# Side-chain swaps in a minibinder for a Knr4/Smi1-like protein

The target is a Knr4/Smi1-like domain-containing protein from Actinomycetes.

Target sequence: MDPMDTERADPADLDTLRAAFPPELRRPPLGWEAVHAFESEQGVVLPEPYRTMVAEICDGSGEGPADVDGLIPLERLPADWGPDTGQRAPAKPFPLTEAWVWEDDPRPYEELEPLIDEVGNDGSIVLGTDGCGLYWHLVVTGAQRGRIWAVSDVGAAPAEEEPGFADWVAHWAKSR

Starting minibinder: MKKRVRGFFTRREIKRIKKKYPDHEVLKELIEPLLNNDELTSVEYFVLMLELHTEFKRVRRRARR

Folding the sequences together gives this model.
């Protein structure tokens, strides 16, 4: 069995990422040992090309598609992440397949609260923030694996025009 | 009377964007329903707001160049 039967980064995507993040924007890459340790500890495999970017190119950046301080390092959360971060669970499936606005959902809040917590904590890593409680997630587990999602204090939706990480970075890099 | 879900822009801010970029086709398409379609569901409103937010970030970045 070719060890490449699992997901591999497209070399063109990696070229795009290197061009989007010149050396002065790059936080030091983690290296493959640290990426594999994270994946083993969390029980996930990071989606490509994000995985190889963090291992070989940069682990976060000074500027990026997220407005506030670019991409954050893999093992960190945005500075404004809420105090009830509790149980990050990247290995549990991300619970949504379509946009959901919980703020005007008619169900009692006690039914909604655990679902909202799952949207924020399950099946993703947090790539950064635009401020004001808007966060960009990369889904790592579940049906939406590899998709970029916006998660806010009122609802969550997939990034429809930038469905994957490479597209999301490329669209930002073009408007730089 | 149904209360709108909180968006990324106030109505006043949306009108300013419309006035500043009257010939920008993508912004115009996003703004039209936000200002004029009273029948948007909360999900449709949120998605349009998110799209407007994302597109406006791109427009601002190009203008700074």
């Amino acid at each position: 069995m070719d060890p490449m039967d699992t997901e591999r980064a497209d070399p063109a995507d990696l070229d795009t990422l290197r061009a989007a993040f010149p050396p002065e924007l790059r936080r030091p890459p983690l290296g493959w040992e640290a990426v594999h340790a994270f994946e083993s500890e969390q029980g996930v495999v990071l989606p490509e090309p994000y995985r190889t970017m963090v291992a070989e190119i940069c682990d976060g950046s000074g500027e990026g598609p997220a407005d506030v301080d670019g991409l954050i390092p893999l093992e960190r959360l945005p500075a404004d992440w809420g105090p009830d971060t509790g149980q990050r669970a990247p290995a549990k499936p991300f619970p949504l397949t379509e946009a959901w606005v919980w703020e005007d959902d008619p169900r009692p809040y006690e039914e909604l609260e655990p679902l909202i917590d799952e949207v924020g904590n399950d099946g993703s890593i947090v790539l950064g923030t635009d401020g004001c409680g808007l966060y960009w997630h990369l889904v790592v587990t579940g049906a939406q694996r590899g998709r970029i999602w916006a998660v806010s204090d009122v609802g969550a939706a997939p990034a429809e025009e930038e469905p994957g990480f490479a597209d999301w970075v490329a669209h930002w890099a073009k408007s730089r | 009377m149904k209360k709108r879900v909180r968006g990324f822009f106030t109505r006043r801010e949306i009108k300013r964007i419309k006035k500043k970029y009257p010939d920008h086709e993508v912004l115009k398409e996003l703004i039209e329903p936000l200002l004029n379609n009273d029948e948007l569901t909360s999900v449709e409103y949120f998605v349009l707001m998110l799209e407007l937010h994302t597109e406006f970030k791109r427009v601002r970045r190009r203008a700074r160049r």

Every structure and binding outcome here was computed rather than measured.

## 1. F46→D/R61→S

In the starting design, our first template, helix 3 set F46 against the target's V101, S152 and V154 through A157. Farther along, binder R61 formed a salt bridge with target D67 and touched W172 and S175. The mutant was predicted to bind far less tightly and was dropped. It had no reliable pose, and either swap could have been responsible.

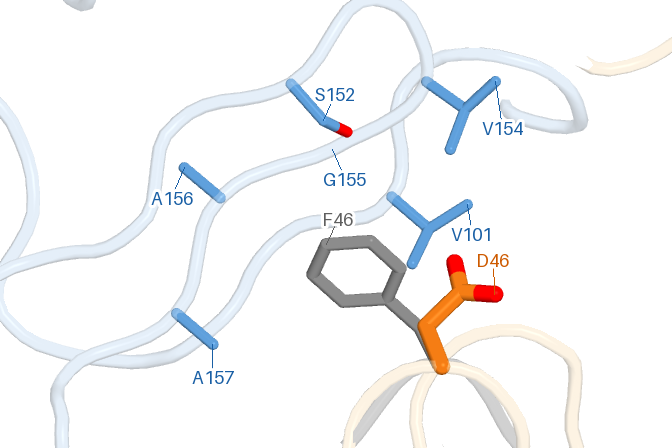
F46→D overlaid on the template's pose near target V101 and V154, with the old side chain gray, the new one orange and target residues blue. Dashes in these pictures mark polar contacts in a single prediction; only those that persist from model to model count as bonds in the text.

## 2. R61→Y

This swap alone replaced the arginine paired with target D67. In the model, it disfavored binding. Tyrosine hydrogen-bonded to target E63 and touched R176, which apparently did not make up for losing the salt bridge and the W172 and S175 contacts.

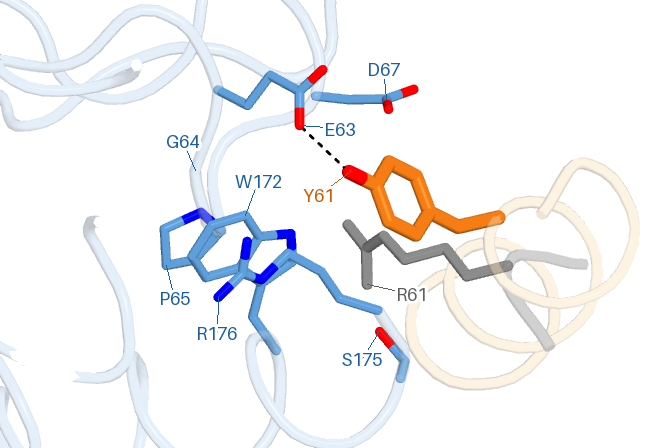
R61→Y near target E63, D67 and R176.

## 3. K57→L/R58→H

Binder K57 touched target D67, hydrogen-bonded to the P65 backbone and formed a salt bridge with D130, while R58 rested on S175. Predicted binding was about the same, so the template stayed. Leucine kept only the D67 contact, and histidine reached H171 as well as S175. Lysine's polar bonds may have been dispensable, or their loss offset.

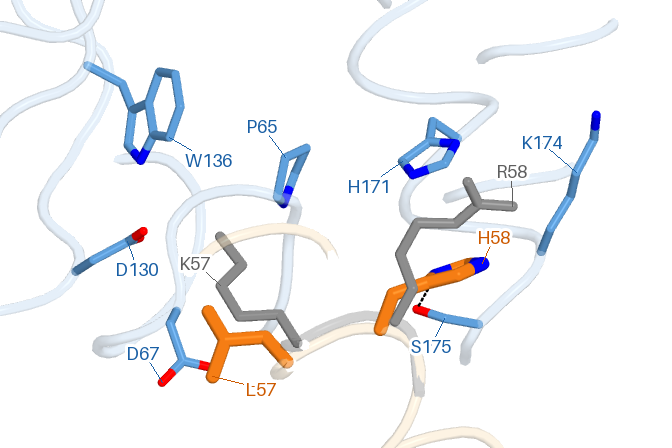
K57→L/R58→H near target D67, D130, H171 and S175.

## 4. L50→F

Binder L50, on helix 3, lay against the target's strand residues W136 and A150. The swap likely disfavored complex formation by a wide margin. Phenylalanine kept both contacts and added A159, but binder V43 lost target V101 and F46 lost S152. The larger ring may have nudged the helix out of place.

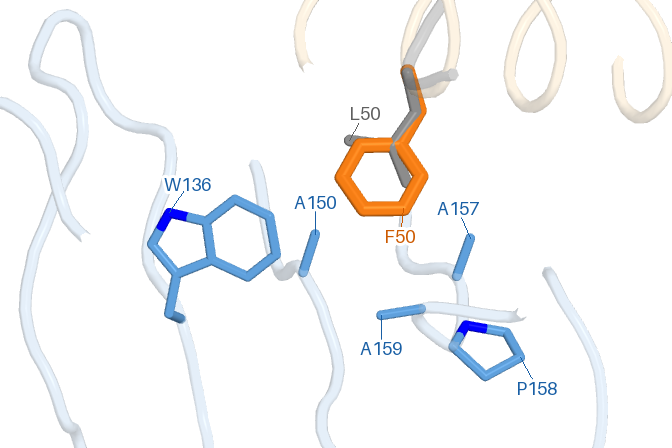
L50→F near target W136, A150 and A159.

## 5. F46→T

Here only the ring lying against target V101 and V154 through A157 was replaced. For predicted binding, this was highly detrimental, and no dependable pose emerged. Threonine is probably too short and polar to cover that largely nonpolar patch.

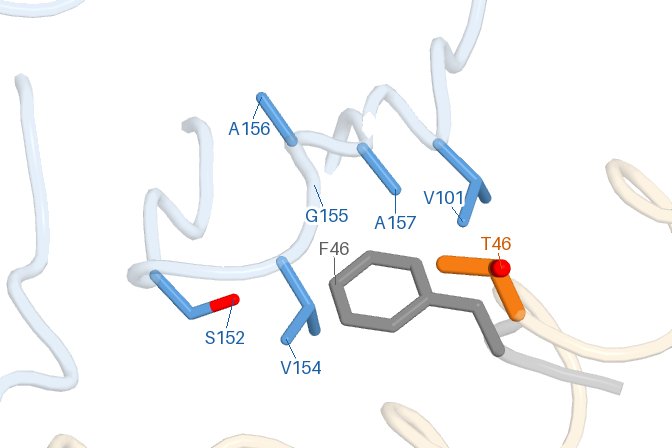
F46→T near target V101, S152 and V154 through A157.

## 6. V43→D/L50→K

Binder V43 touched target V101, and L50 met W136 and A150. The mutant was predicted to bind much less tightly, with its placement unresolved. Both swaps put charges where greasy side chains had been, and burying a charge is costly, though their effects could not be separated.

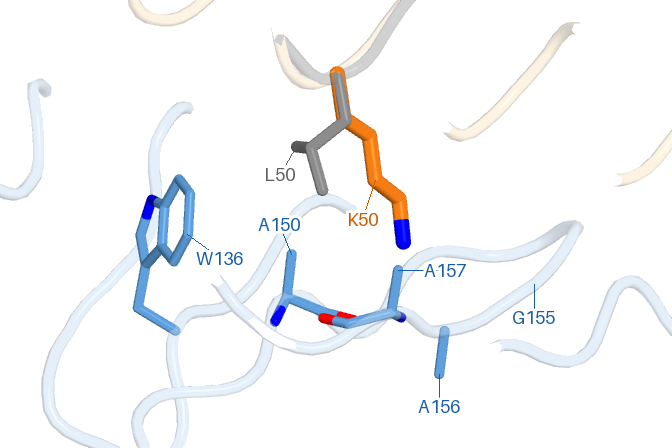
L50→K overlaid on the template's pose near target W136 and A150.

## 7. F46→Q

Glutamine replaced the binder ring beside target V101 and V154. This swap strongly disfavored binding in the model, which found no convincing pose. Glutamine reaches farther than threonine, so length alone seemed no substitute for a broad nonpolar face.

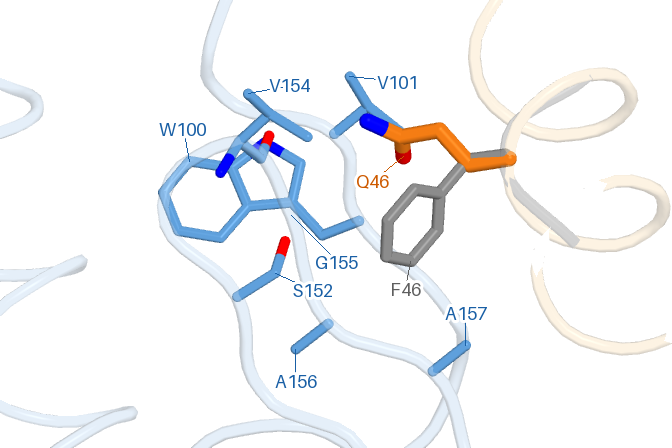
F46→Q overlaid on the template's pose near target V101, V154 and A157.

## 8. F46→Y/R61→I

These swaps added a hydroxyl to the ring beside target V154 and removed the arginine paired with D67. Predicted binding was much weaker. Tyrosine kept most of the ring's contacts and hydrogen-bonded to target S152 and the G155 backbone, while isoleucine touched S175 and R176. The lost salt bridge, a poorly accommodated hydroxyl or both could explain the drop.

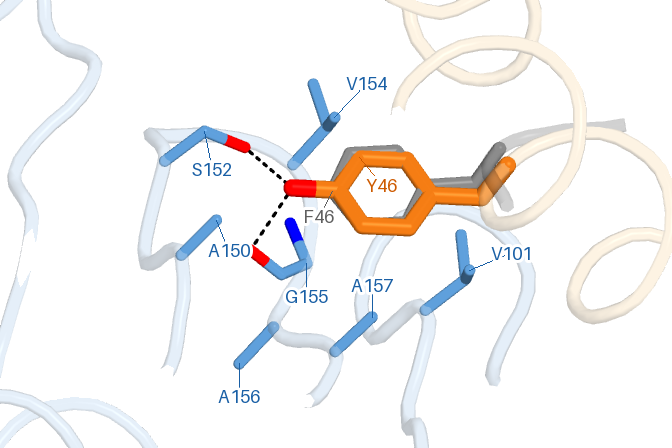
F46→Y near target S152, V154 and G155.

## 9. V43→W/T54→E

Binder V43 sat against target V101, while T54 only grazed W136 and E162. Together, the swaps likely disfavored complex formation severely, leaving no trustworthy pose. Tryptophan may have been too bulky, or glutamate may have been repelled by E162.

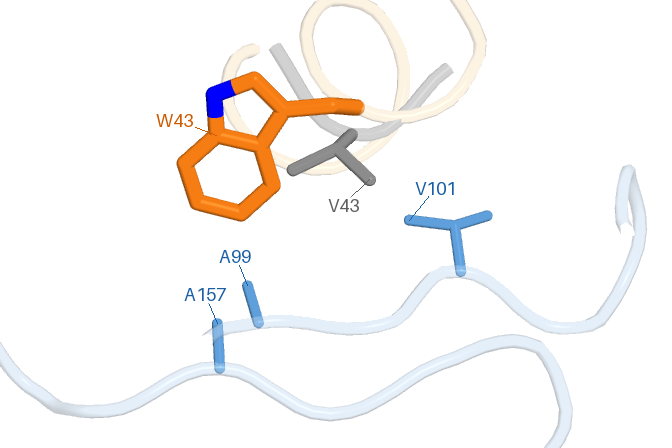
V43→W near target A99, V101 and A157.

## 10. R61→E/R62→Y

Both binder arginines touched target S175, and R61 also engaged D67 and W172. For predicted binding, the pair was detrimental. Both new side chains merely brushed S175, and binder V5 lost target V154. Reversing the charge facing D67 was a plausible cause, though it was not tested alone.

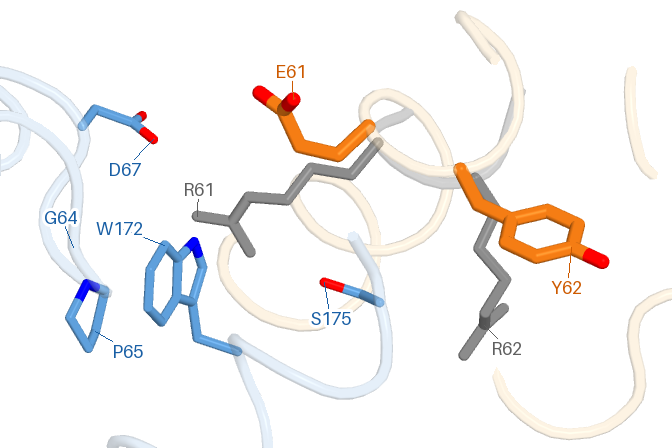
R61→E/R62→Y near target D67, W172 and S175.

## 11. R11→D/R58→P

Binder R11, in helix 1, had no lasting target contact, while R58 leaned on S175. The mutant was predicted to bind far less tightly and could not be placed reliably. Proline may have disrupted helix 3, although aspartate also added negative charge against an acidic target.

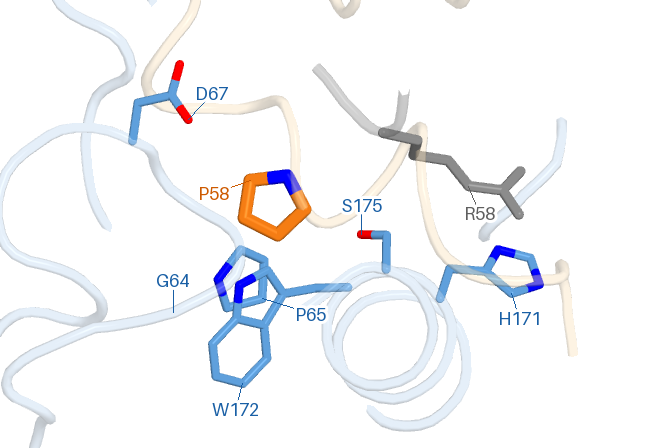
R58→P overlaid on the template's pose near target H171, W172 and S175.

## 12. S42→N

Binder S42, on helix 3, touched target V101 and hydrogen-bonded to D104. The swap disfavored binding in the model. Asparagine kept a hydrogen bond to D104 but lost V101, suggesting that the smaller serine fitted this loop better.

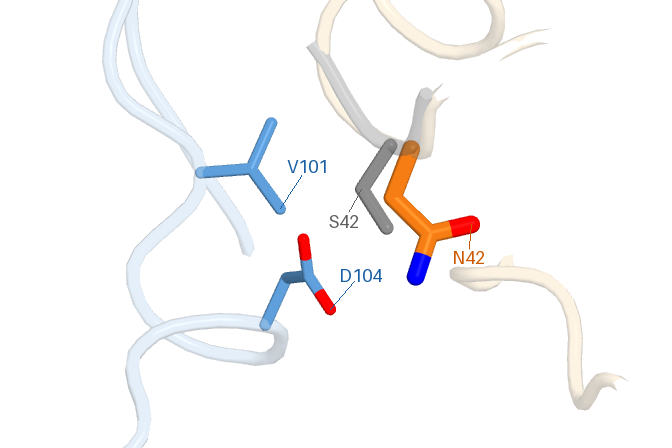
S42→N near target V101 and D104.

## 13. V5→R/V43→S

Binder loop residue V5 nestled against target V101, D104 and V154, and V43 also touched V101. Predicted binding was much weaker. Arginine only skimmed E103, C132 and V154, while serine shifted to A99 and hydrogen-bonded to its backbone. Losing both valines' nonpolar cover over V101 probably mattered.

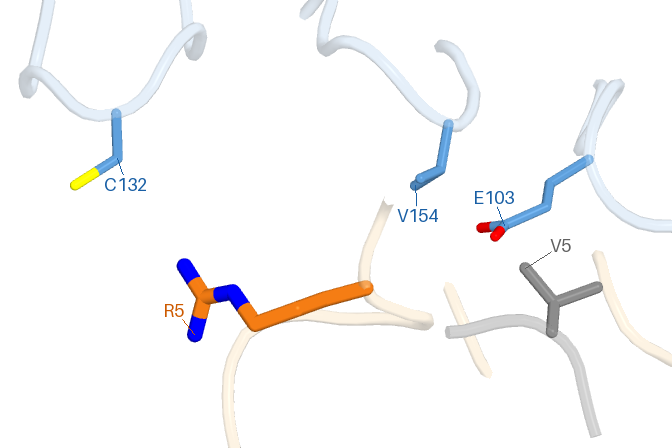
V5→R near target E103, C132 and V154, with the template overlaid on the new pose.

## 14. R6→F

Binder loop residue R6 formed a salt bridge with target D153. The swap likely disfavored complex formation. Phenylalanine settled against target V154, but that nonpolar contact appeared to be worth less than the charge pair.

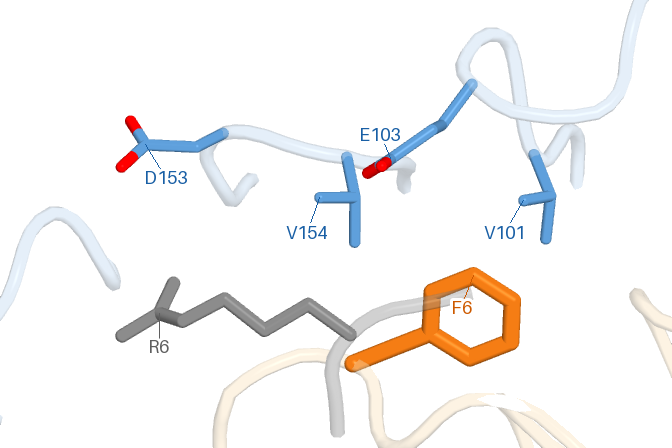
R6→F near target D153 and V154.

## 15. K57→L/R62→L

Binder K57 engaged target P65, D67 and D130, while R62 touched S175. For predicted binding, the pair was beneficial, and this mutant became the template. The leucines held on to D67 and S175 respectively, binder L50 gained target L134, and binder R65 shifted its packing from R176 to S175.

Leucine favors helices and is cheaper to shield from water than a charged side chain, which may have helped. K57→L had also appeared in the neutral third mutant, but neither leucine was tested alone.

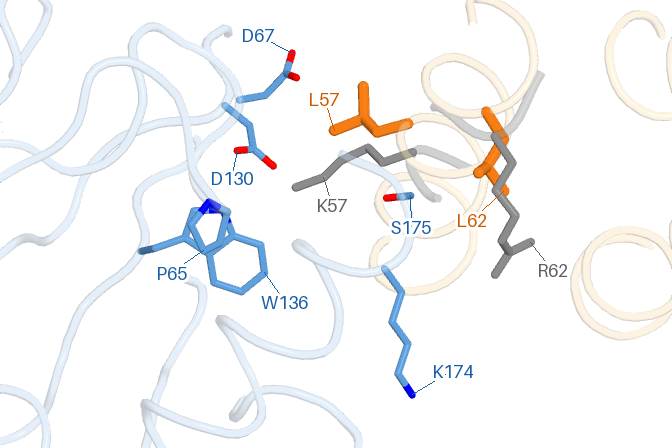
K57→L/R62→L near target D67, D130 and S175.

## 16. R58→Y

In the new template, binder R58 still rested on target S175. This mutant was predicted to bind more tightly and became the template in turn. Tyrosine spread across H171, K174 and S175, and binder R65 moved back to R176. The broad ring probably covered this target helix better. Histidine had also reached H171, but not K174, and on a different template.

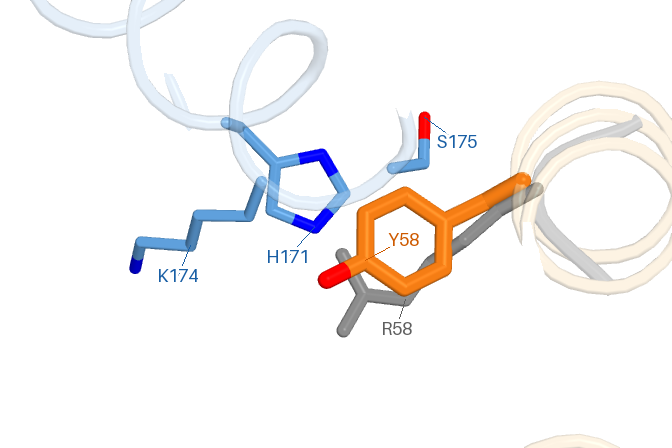
R58→Y near target H171, K174 and S175.

## What this target wants

The best design carried K57→L/R58→Y/R62→L. It had a confidently modelled interface and was predicted to bind far better than the starting design.

Final minibinder: MKKRVRGFFTRREIKRIKKKYPDHEVLKELIEPLLNNDELTSVEYFVLMLELHTEFLYVRRLARR

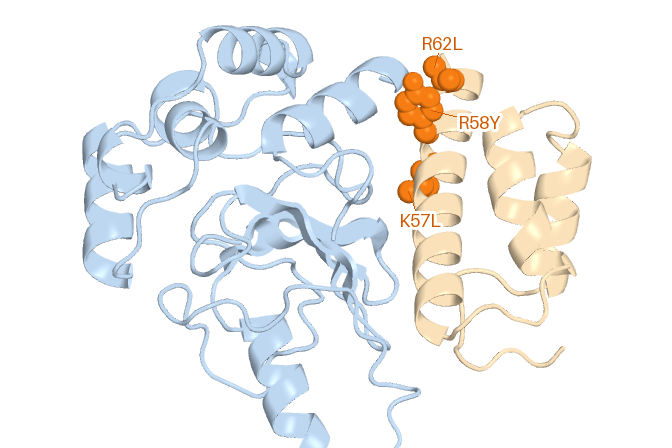
The final complex, with the target pale blue, the binder pale orange and side chains that differ from the start as orange spheres.

The predictions favor a nonpolar core along binder helix 3: phenylalanine at 46 against target V101 and V154 through A157, and leucine at 50 against L134, W136 and A150. Around V101, they favor small side chains, with valines at binder positions 5 and 43, although those were only changed in pairs, and serine at 42 bonding to D104.

They also favor arginines at binder positions 6 and 61, paired with target D153 and D67. Binder F8 and H53 contacted L134, and H53 hydrogen-bonded to D130, but neither was varied. Toward the end of helix 3, the preferred combination was leucines at 57 and 62 with tyrosine at 58, facing the target's H171, K174 and S175.

The predictions argue against polar replacements at 46, extra bulk at 42 or 50, and giving up either arginine salt bridge. Charges in the nonpolar core and proline within helix 3 also look risky, though that evidence came from paired swaps.